The target was the minor capsid protein from Bacillus, possibly just one domain of it.

Target sequence: MAGFNVNINLSGVLNATSAALDHAQIAIDQQVLKDSNFYAPQDTGELKRSGIRASHPGSGKVIWDTKYASKVWNARRVSLDRNPNAKARWAEVAAAEHKGDWITVGQNAVNAYLRR

Starting antibody Fv, numbered sequentially along each chain: VH: EVKLHQSGAELVNPGASVKISCKAPGYKDTSKKIEWVKQRPGHGLEWIGEIRTDNGNTNYNEKFKDKATFTADTSSNTAYMQLSSLTSDDSAVYYCAKSRFLYWGQGTTVTVSS VL: DIELTQSPSSMYASLGERVTITCKASQDISKNLNWFQQKPGKSPKTLIYHADLLKDGVPSRFSGSGSGQDYSLIISSLEFEDMGIYYCLQLEDKPYTFGGGTKLELK

The predicted pose of the binder on its target:
């Protein structure tokens, strides 16, 4: 496994059974990937596309599998030429902006599961 | 470098309203959120609130919830802040900002006549 | 509301000097802090985001550090164009709040 990944665990924030949490993890992982890619540094777009390709919703992980992903994550600055919203440590920045949204997405998915 | 363009300076009477615009360039990725900030000499900077341009959701600093109203026009990439019932305390420079304050507008000076 | 206390409120420094400006938060803000510079009659210019990440286009003599409640902006070798007022801003919790500013003047 090459690249860079982040782990997502909202189980301590969502009050739900293990089965409901497993279901909600799919929606959470998808939203985390989307919101993180908004801030992802861009040259050719390969980093963003690798996030979509390499991540498996439900796994509790978002993965960017380019050879340079870890280097860009740890850079002190990143180019704004192609993505004017780009930031280093982009998933960490996305978490600071969106963790409330992610909790809401997870809770909605738990509630939808329980209504089945 | 993203440039946020704000509407021009306003000289207004007490009790009136004013509407300030903040336009982002349409040729760049759209930001989801616009922040609004007030700066008065000697009073520092104060966050007024924010609007999400993708869904219209707003979040106001409680201090300004009865003073400011945010709207947005997605088709023109423009956010608006209306200030109502103006008093001399509303005389300030107002800024918009985007992308977690990575970019700032040039500022709009509002002067409420005595 | 999270209170940010900047120190010093003003200072004089010489060209080439290392300058350190501090910002203390009333609670842990998890590195959700920006630094920006404002010159008289001008709009703010962001230097540092997320405590220690440099905005592209900002000179490398600027750096940030800190975690928890305690943060610093460092100018490694002061230049004439660095005169102005420096502010911190926390983005951890709403309402977002600003430090009182640090006025940096040439000795």
């Amino acid at each position: 496994m090459a690249g860079f990944n982040v782990n997502i665990n909202l189980s301590g924030v969502l009050n739900a059974t293990s089965a409901a949490l497993d279901h909600a993890q799919i929606a959470i992982d998808q939203q985390v990937l989307k919101d993180s890619n908004f801030y992802a540094p861009q040259d050719t777009g390969e980093l963003k596309r690798s996030g979509i390709r390499a991540s498996h919703p439900g796994s509790g992980k978002v993965i960017w599998d380019t050879k340079y992903a870890s280097k860009v994550w740890n850079a002190r600055r990143v180019s704004l030429d192609r993505n004017p919203n780009a930031k280093a440590r982009w998933a960490e920045v996305a978490a600071a902006e969106h963790k409330g949204d992610w909790i809401t997405v997870g809770q909605n998915a738990v509630n939808a599961y329980l209504r089945r | 470098e993203v440039k946020l363009h704000q509407s021009g300076a306003e000289l207004v009477n007490p009790g009136a309203s004013v509407k300030i615009s903040c336009k982002a360039p349409g040729y760049k990725d759209t930001s989801k959120k616009i922040e609004w900030v007030k700066q008065r000499p000697g009073h520092g900077l104060e966050w007024i609130g924010e609007i999400r341009t993708d869904n219209g959701n707003t979040n106001y600093n409680e201090k300004f919830k009865d003073k400011a109203t945010f709207t947005a026009d997605t088709s023109s990439n423009t956010a608006y802040m209306q200030l109502s019932s103006l008093t001399s305390d509303d005389s300030a420079v107002y800024y918009c900002a985007k992308s977690r304050f990575l970019y700032w507008g040039q500022g709009t000076t509002v002067t409420v006549s005595s | 509301d999270i209170e940010l206390t900047q120190s010093p409120s003003s200072m004089y420094a010489s060209l080439g000097e290392r300058v350190t400006i501090t910002c203390k938060a009333s609670q842990d803000i998890s590195k959700n802090l920006n630094w920006f510079q404002q010159k008289p009659g001008k709009s703010p210019k962001t230097l540092i985001y997320h405590a220690d990440l440099l905005k592209d286009g900002v000179p490398s003599r600027f750096s940030g550090s800190g975690s928890g409640q305690d943060y610093s902006l460092i100018i490694s070798s002061l230049e004439f164009e660095d005169m102005g007022i420096y502010y911190c801003l926390q983005l951890e919790d709403k309402p977002y709040t600003f430090g009182g500013g640090t006025k940096l003047e040439l000795k």

The structures were computed, and every effect reported here came from modelling the interface rather than from measurement.

The first variant tried heavy serine 99 to tryptophan; predicted binding dropped steeply. In CDR-H3, the serine had hydrogen bonded to the target's Asn85 and Lys87. Tryptophan removed the hydroxyl and probably needed far more room than this loop offered. The model could no longer place the antibody reliably, and the starting design remained the template.

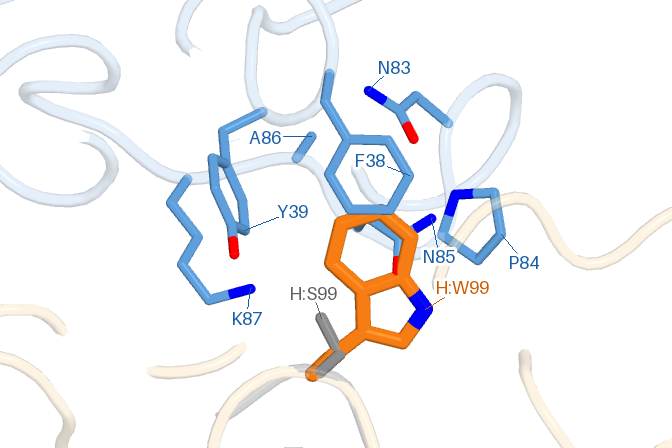
Heavy serine 99 to tryptophan, laid onto the template's pose near target Asn85 and Lys87, with the old side chain gray, the new one orange and target residues blue. These views use one predicted model apiece and draw its polar contacts as dashes; the text follows the consensus of the predictions, so the two can differ.

Under light histidine 50 to phenylalanine and light leucine 53 to glutamine, modelled affinity moved sharply downward. These CDR-L2 residues had rested against the target, His50 on Glu92 and Leu53 on Ala88 and Arg89. One mutation removed a polar ring and the other made a greasy contact polar. With no dependable pose, I could not tell which mattered more.

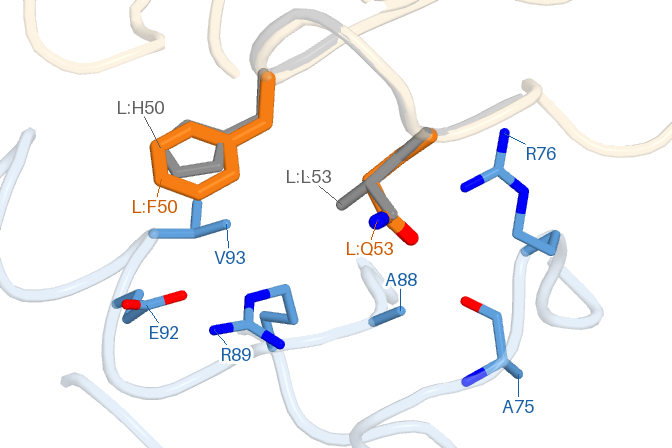
Light histidine 50 to phenylalanine and leucine 53 to glutamine, with target Ala88, Arg89 and Glu92.

The variant with heavy aspartate 29 to serine and heavy aspartate 54 to asparagine was predicted to bind far worse. Asp29 in CDR-H1 had only grazed the target's Lys48 and Asn85, and Asp54 in CDR-H2 had no lasting contact. Both mutations removed a negative charge, but such sparse contacts did not explain why the docking became uncertain.

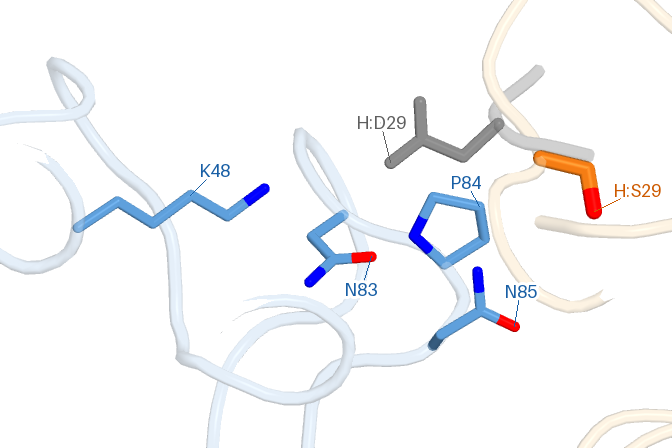
Heavy aspartate 29 to serine, overlaid on the template's pose near target Lys48 and Asn85.

The model estimated that heavy tyrosine 103 to lysine greatly diminished binding. This CDR-H3 tyrosine had lain against the target's Pro84 and hydrogen bonded to its backbone. Aromatic rings pair well with proline, and a flexible, charged lysine presumably could not supply that flat surface. No convincing complex emerged.

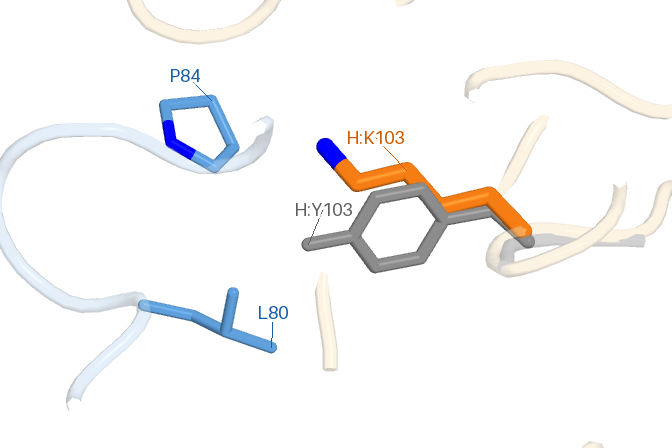
Heavy tyrosine 103 to lysine, overlaid on the template's pose beside target Leu80 and Pro84.

Light tyrosine 49 to aspartate seemed to hurt binding badly in the prediction. Although a framework residue, Tyr49 had packed against the target's Lys87 and hydrogen bonded to the backbone of Ala88. An acid near a lysine might sound attractive, but aspartate probably lacked the reach and surface for either job, and the pose was left unresolved.

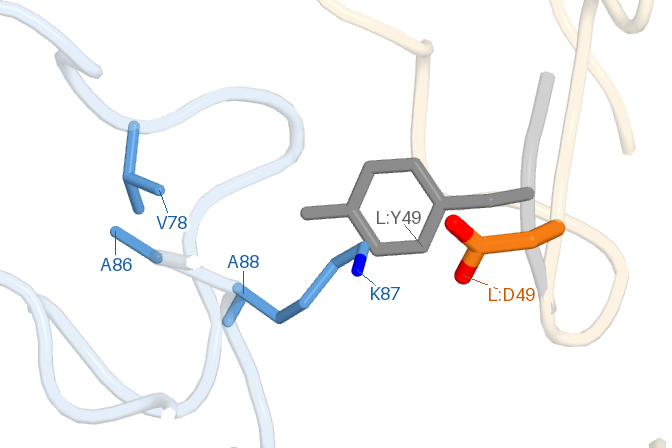
Light tyrosine 49 to aspartate, with target Lys87 and Ala88.

Heavy aspartate 29 to serine, applied together with light leucine 53 to phenylalanine, yielded a much looser predicted binder with no trustworthy pose. The larger ring may have crowded the target's Ala88 and Arg89, where the leucine had sat. However, both variants containing heavy Ser29 had fared poorly, so losing that aspartate's light touch on the target was also a suspect.

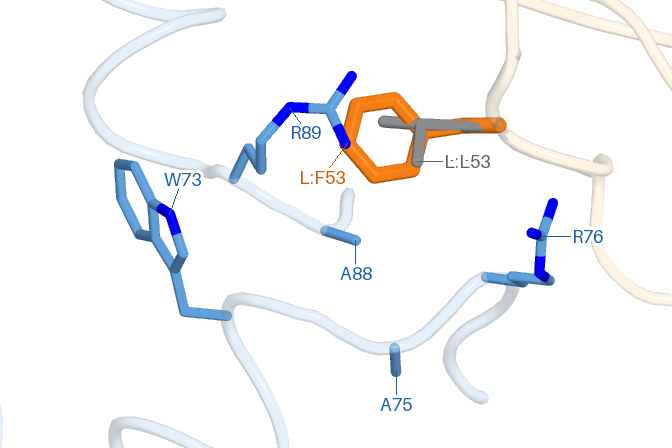
Light leucine 53 to phenylalanine, superimposed on the template's pose near target Arg76, Ala88 and Arg89.

Next came heavy arginine 100 to serine with light leucine 54 to phenylalanine; binding fell heavily, per the model. Arg100 in CDR-H3 had packed along the target's helical Ala96 and Glu97 and formed a salt bridge with the latter, which serine could not reproduce. Light Leu54 had touched target Arg77 and shared a backbone hydrogen bond with Arg76. Losing the arginine looked the likelier cause, but the pair was never separated and the docking was unreliable.

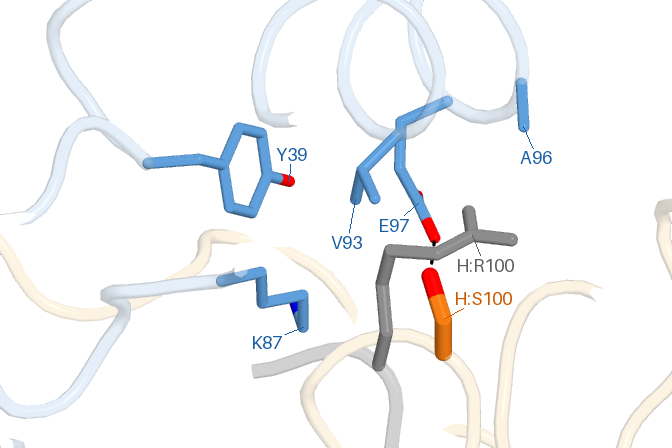
Heavy arginine 100 to serine, with target Tyr39, Ala96 and Glu97.

With light leucine 54 to tyrosine alone, computed affinity moved upward. The CDR-L2 tyrosine kept the backbone hydrogen bond to target Arg76 and now packed against both Arg76 and Arg77, plausibly because an aromatic face suits arginine side chains.

The surroundings shifted too. Light Asp52 switched its salt bridge from target Arg89 to Arg76, and light Lys31 no longer sat near the like charge of Arg89, though light Asp56 lost its salt bridge to Arg77. Heavy Thr30 gained a hydrogen bond to target Asn85, and heavy Leu102 reached Lys87. This variant became the template.

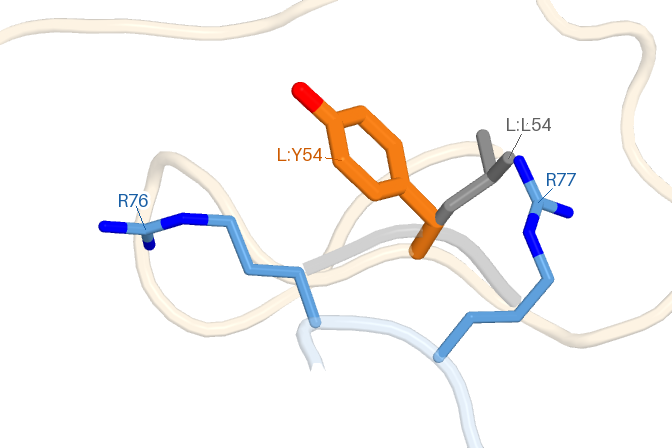
Light leucine 54 to tyrosine, with target Arg76 and Arg77.

The variant combining heavy leucine 102 to proline and heavy tyrosine 103 to valine probably bound far worse, going by the model. These CDR-H3 neighbours had covered the target's Leu80, Lys87 and Pro84. Proline restricts the backbone, while valine offers neither tyrosine's ring nor its hydroxyl. Either could have undone the fit, and the model settled on no clear arrangement.

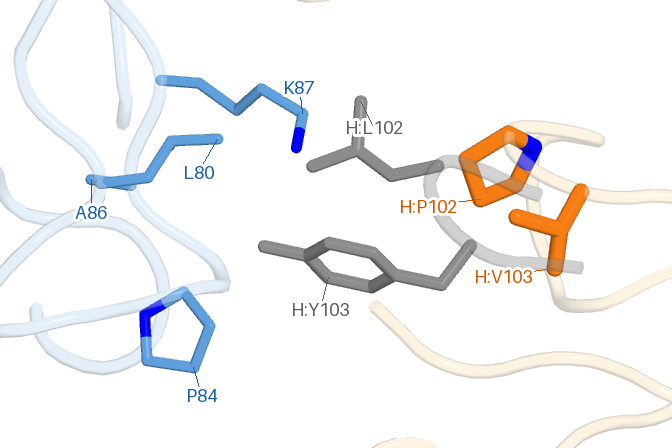
Heavy leucine 102 to proline and tyrosine 103 to valine, with target Leu80, Pro84 and Lys87.

By the model's estimate, light histidine 50 to asparagine plus light aspartate 56 to proline weakened binding greatly. His50 had both packed against and hydrogen bonded to target Glu92, whereas Asn50 merely brushed Arg89 and Val93. Asp56 in CDR-L2 had lain along target Arg77, Val78 and Leu80, and proline kept only Leu80. The new contacts of heavy Thr30 and Leu102 vanished, and light Lys31 returned to the vicinity of target Arg89, suggesting that the disturbance had spread.

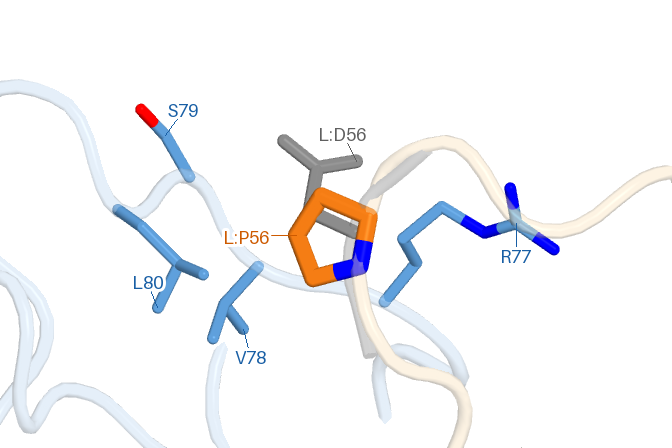
Light aspartate 56 to proline, with target Arg77, Val78 and Leu80.

Light histidine 50 to methionine seemed not to matter for predicted binding. The methionine gave up target Glu92 and packed against Ala96 further along the helix, while light Lys55 lost a backbone hydrogen bond to target Arg77. The new nonpolar contact apparently offset those losses. The template kept its histidine.

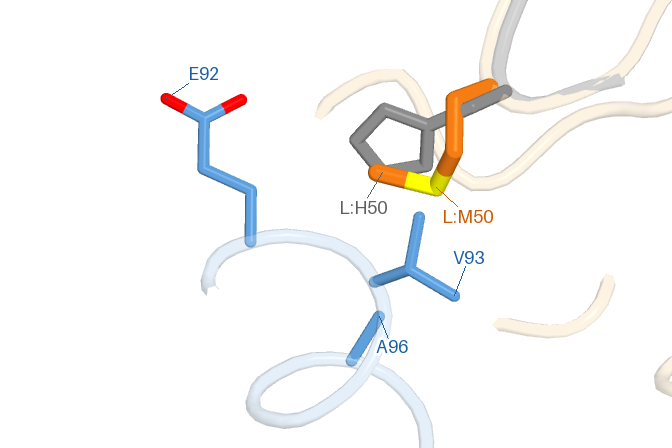
Light histidine 50 to methionine, with target Glu92, Val93 and Ala96.

Heavy leucine 102 to glycine and light tyrosine 54 to tryptophan together produced a far weaker binder in the model, without a credible pose. Glycine removed the side chain that had touched target Leu80 and Lys87 and may have loosened CDR-H3. Tryptophan may also have been too large beside target Arg76 and Arg77, but it was never tested alone.

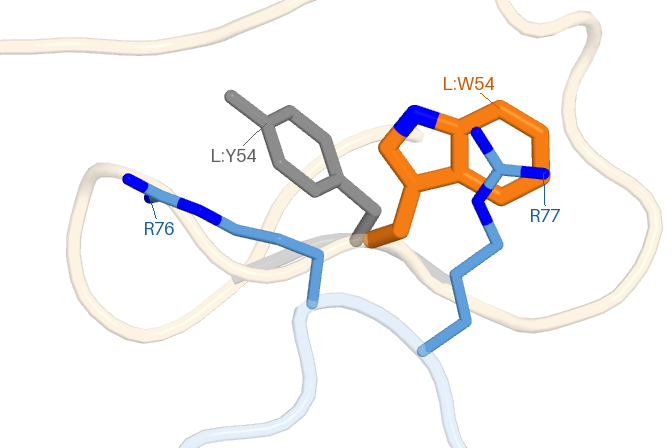
Light tyrosine 54 to tryptophan, with target Arg76 and Arg77.

Another variant tried heavy tyrosine 103 to arginine with light leucine 53 to isoleucine; modelled binding plunged and the placement became doubtful. Arginine took away the phenol ring on target Pro84, much as lysine had. Isoleucine moved a branch closer to the backbone where leucine had packed against target Arg76, Ala88 and Arg89. The lysine result made position 103 my main suspect, without clearing the isoleucine.

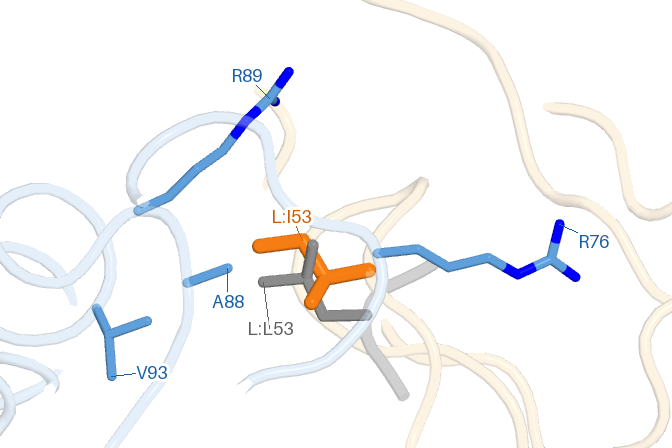
Light leucine 53 to isoleucine, with target Arg76, Ala88 and Arg89.

Under heavy serine 31 to methionine and light histidine 50 to methionine, predicted affinity rose. Light Met50 again traded target Glu92 for Ala96. In CDR-H1, Ser31 had skimmed target Phe38 and Asn85, and Met31 made no stable contact at all. Nearby, though, heavy Lys32 now packed against Phe38, and heavy Lys98 hydrogen bonded to Asn85 as Thr30 let go. Light Lys55 and Asp56 lost contacts with target Arg77.

Since light Met50 alone had been neutral, the gain appeared to need heavy Met31, by itself or in combination, perhaps through repositioning its neighbours. Both mutations entered the template.

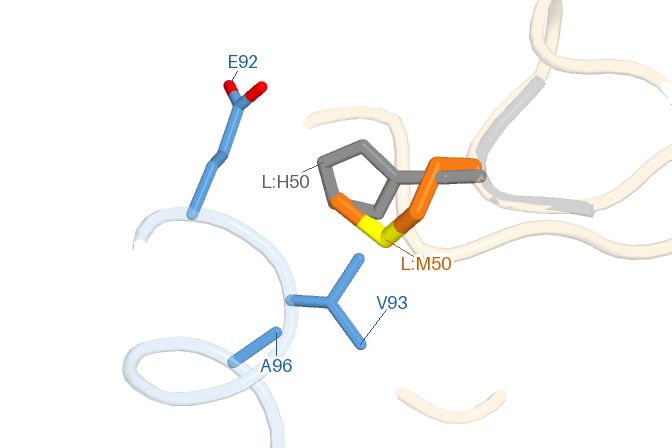
Light histidine 50 to methionine in the double variant, with target Glu92, Val93 and Ala96.

The light methionine 50 to leucine variant was expected to bind worse. Leucine packed against target Glu92 instead of Ala96, and heavy Arg100 picked up Ala96. Histidine had also sat on Glu92 and had matched methionine, so the change of partner was not a sufficient explanation. Possibly leucine fitted less well because it had neither methionine's reach nor histidine's hydrogen bond.

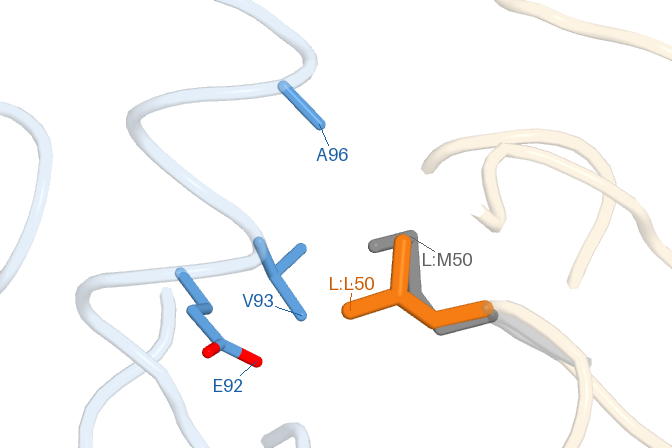
Light methionine 50 to leucine, with target Glu92, Val93 and Ala96.

The model indicated that light tyrosine 49 to phenylalanine with light aspartate 56 to glycine cut binding severely, and it found no firm pose. Phenylalanine retained a ring for target Lys87 but lacked the hydroxyl for the Ala88 backbone. Glycine removed the side chain beside target Val78 and Leu80. Both positions had featured in earlier losses, so either mutation could have been responsible.

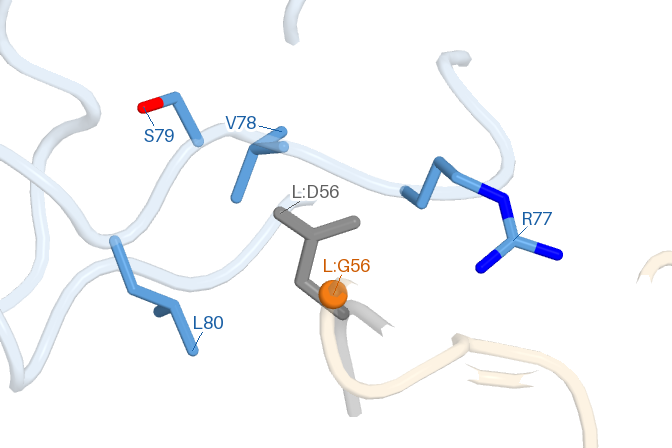
Light aspartate 56 to glycine, with target Val78 and Leu80.

Heavy threonine 30 to serine with heavy leucine 102 to phenylalanine appeared to make little difference to computed binding. Phe102 covered target Leu80 and Lys87 just as leucine had, suggesting room for another large hydrophobic residue. Ser30 lost threonine's faint contact with target Asn85, and heavy Lys98 lost its hydrogen bond there. Neither mutation was kept.

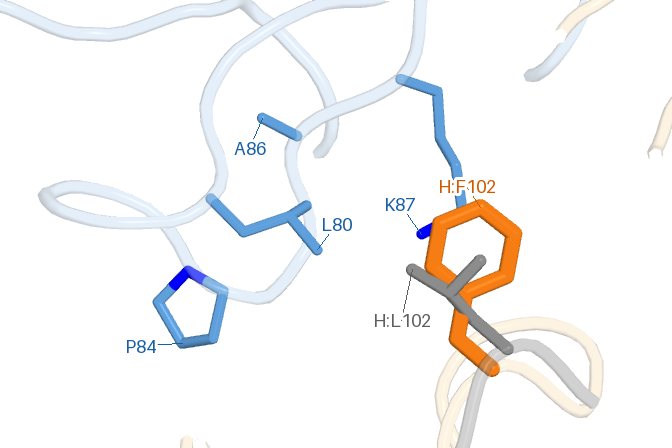
Heavy leucine 102 to phenylalanine, with target Leu80, Pro84 and Lys87.

The best design therefore carried light leucine 54 to tyrosine, light histidine 50 to methionine and heavy serine 31 to methionine. It was predicted to bind far better than the start, with a confidently modelled interface.

Final sequence: VH: EVKLHQSGAELVNPGASVKISCKAPGYKDTMKKIEWVKQRPGHGLEWIGEIRTDNGNTNYNEKFKDKATFTADTSSNTAYMQLSSLTSDDSAVYYCAKSRFLYWGQGTTVTVSS VL: DIELTQSPSSMYASLGERVTITCKASQDISKNLNWFQQKPGKSPKTLIYMADLYKDGVPSRFSGSGSGQDYSLIISSLEFEDMGIYYCLQLEDKPYTFGGGTKLELK

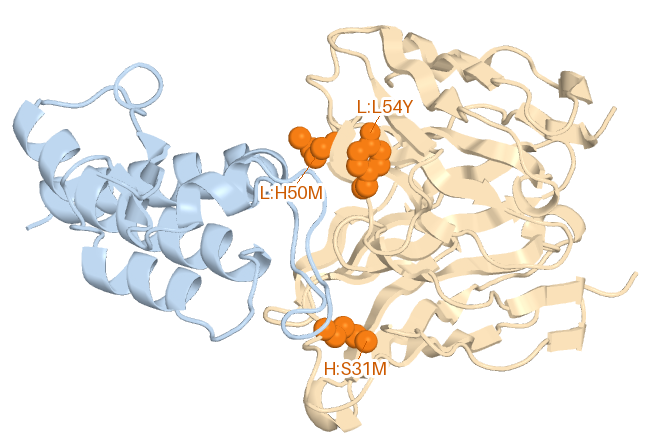
The whole final complex, with the target pale blue, the binder pale orange and the side chains that differ from the start as orange spheres.

Overall, the predictions favored a close grip on the target's loop from Arg76 to Arg89. The clearest preferences, each backed by a single mutation, were a small hydrogen-bonding serine at heavy 99 for Asn85 and Lys87, and tyrosines at heavy 103 for Pro84, light 49 for Lys87 and Ala88, and light 54 for Arg76 and Arg77. Paired mutations gave weaker support for a large hydrophobe at heavy 102, leucine at light 53, and aspartate at light 56 and at heavy 29, which ended up contacting target Pro84 and Asn85.

On the target's helices, the favored design placed heavy Lys33 and Arg100 against Glu97, heavy Arg52 against Asp101, and light Met50 against Ala96. Heavy Met31 seemed to help indirectly, with heavy Lys32 lying on target Phe38.

The predictions argued against bulk at heavy 99, charged replacements for the tyrosines at heavy 103 and light 49, and leucine at light 50. More tentatively, they disfavored shortening heavy Arg100 or putting glycine or proline at heavy 102 or light 56.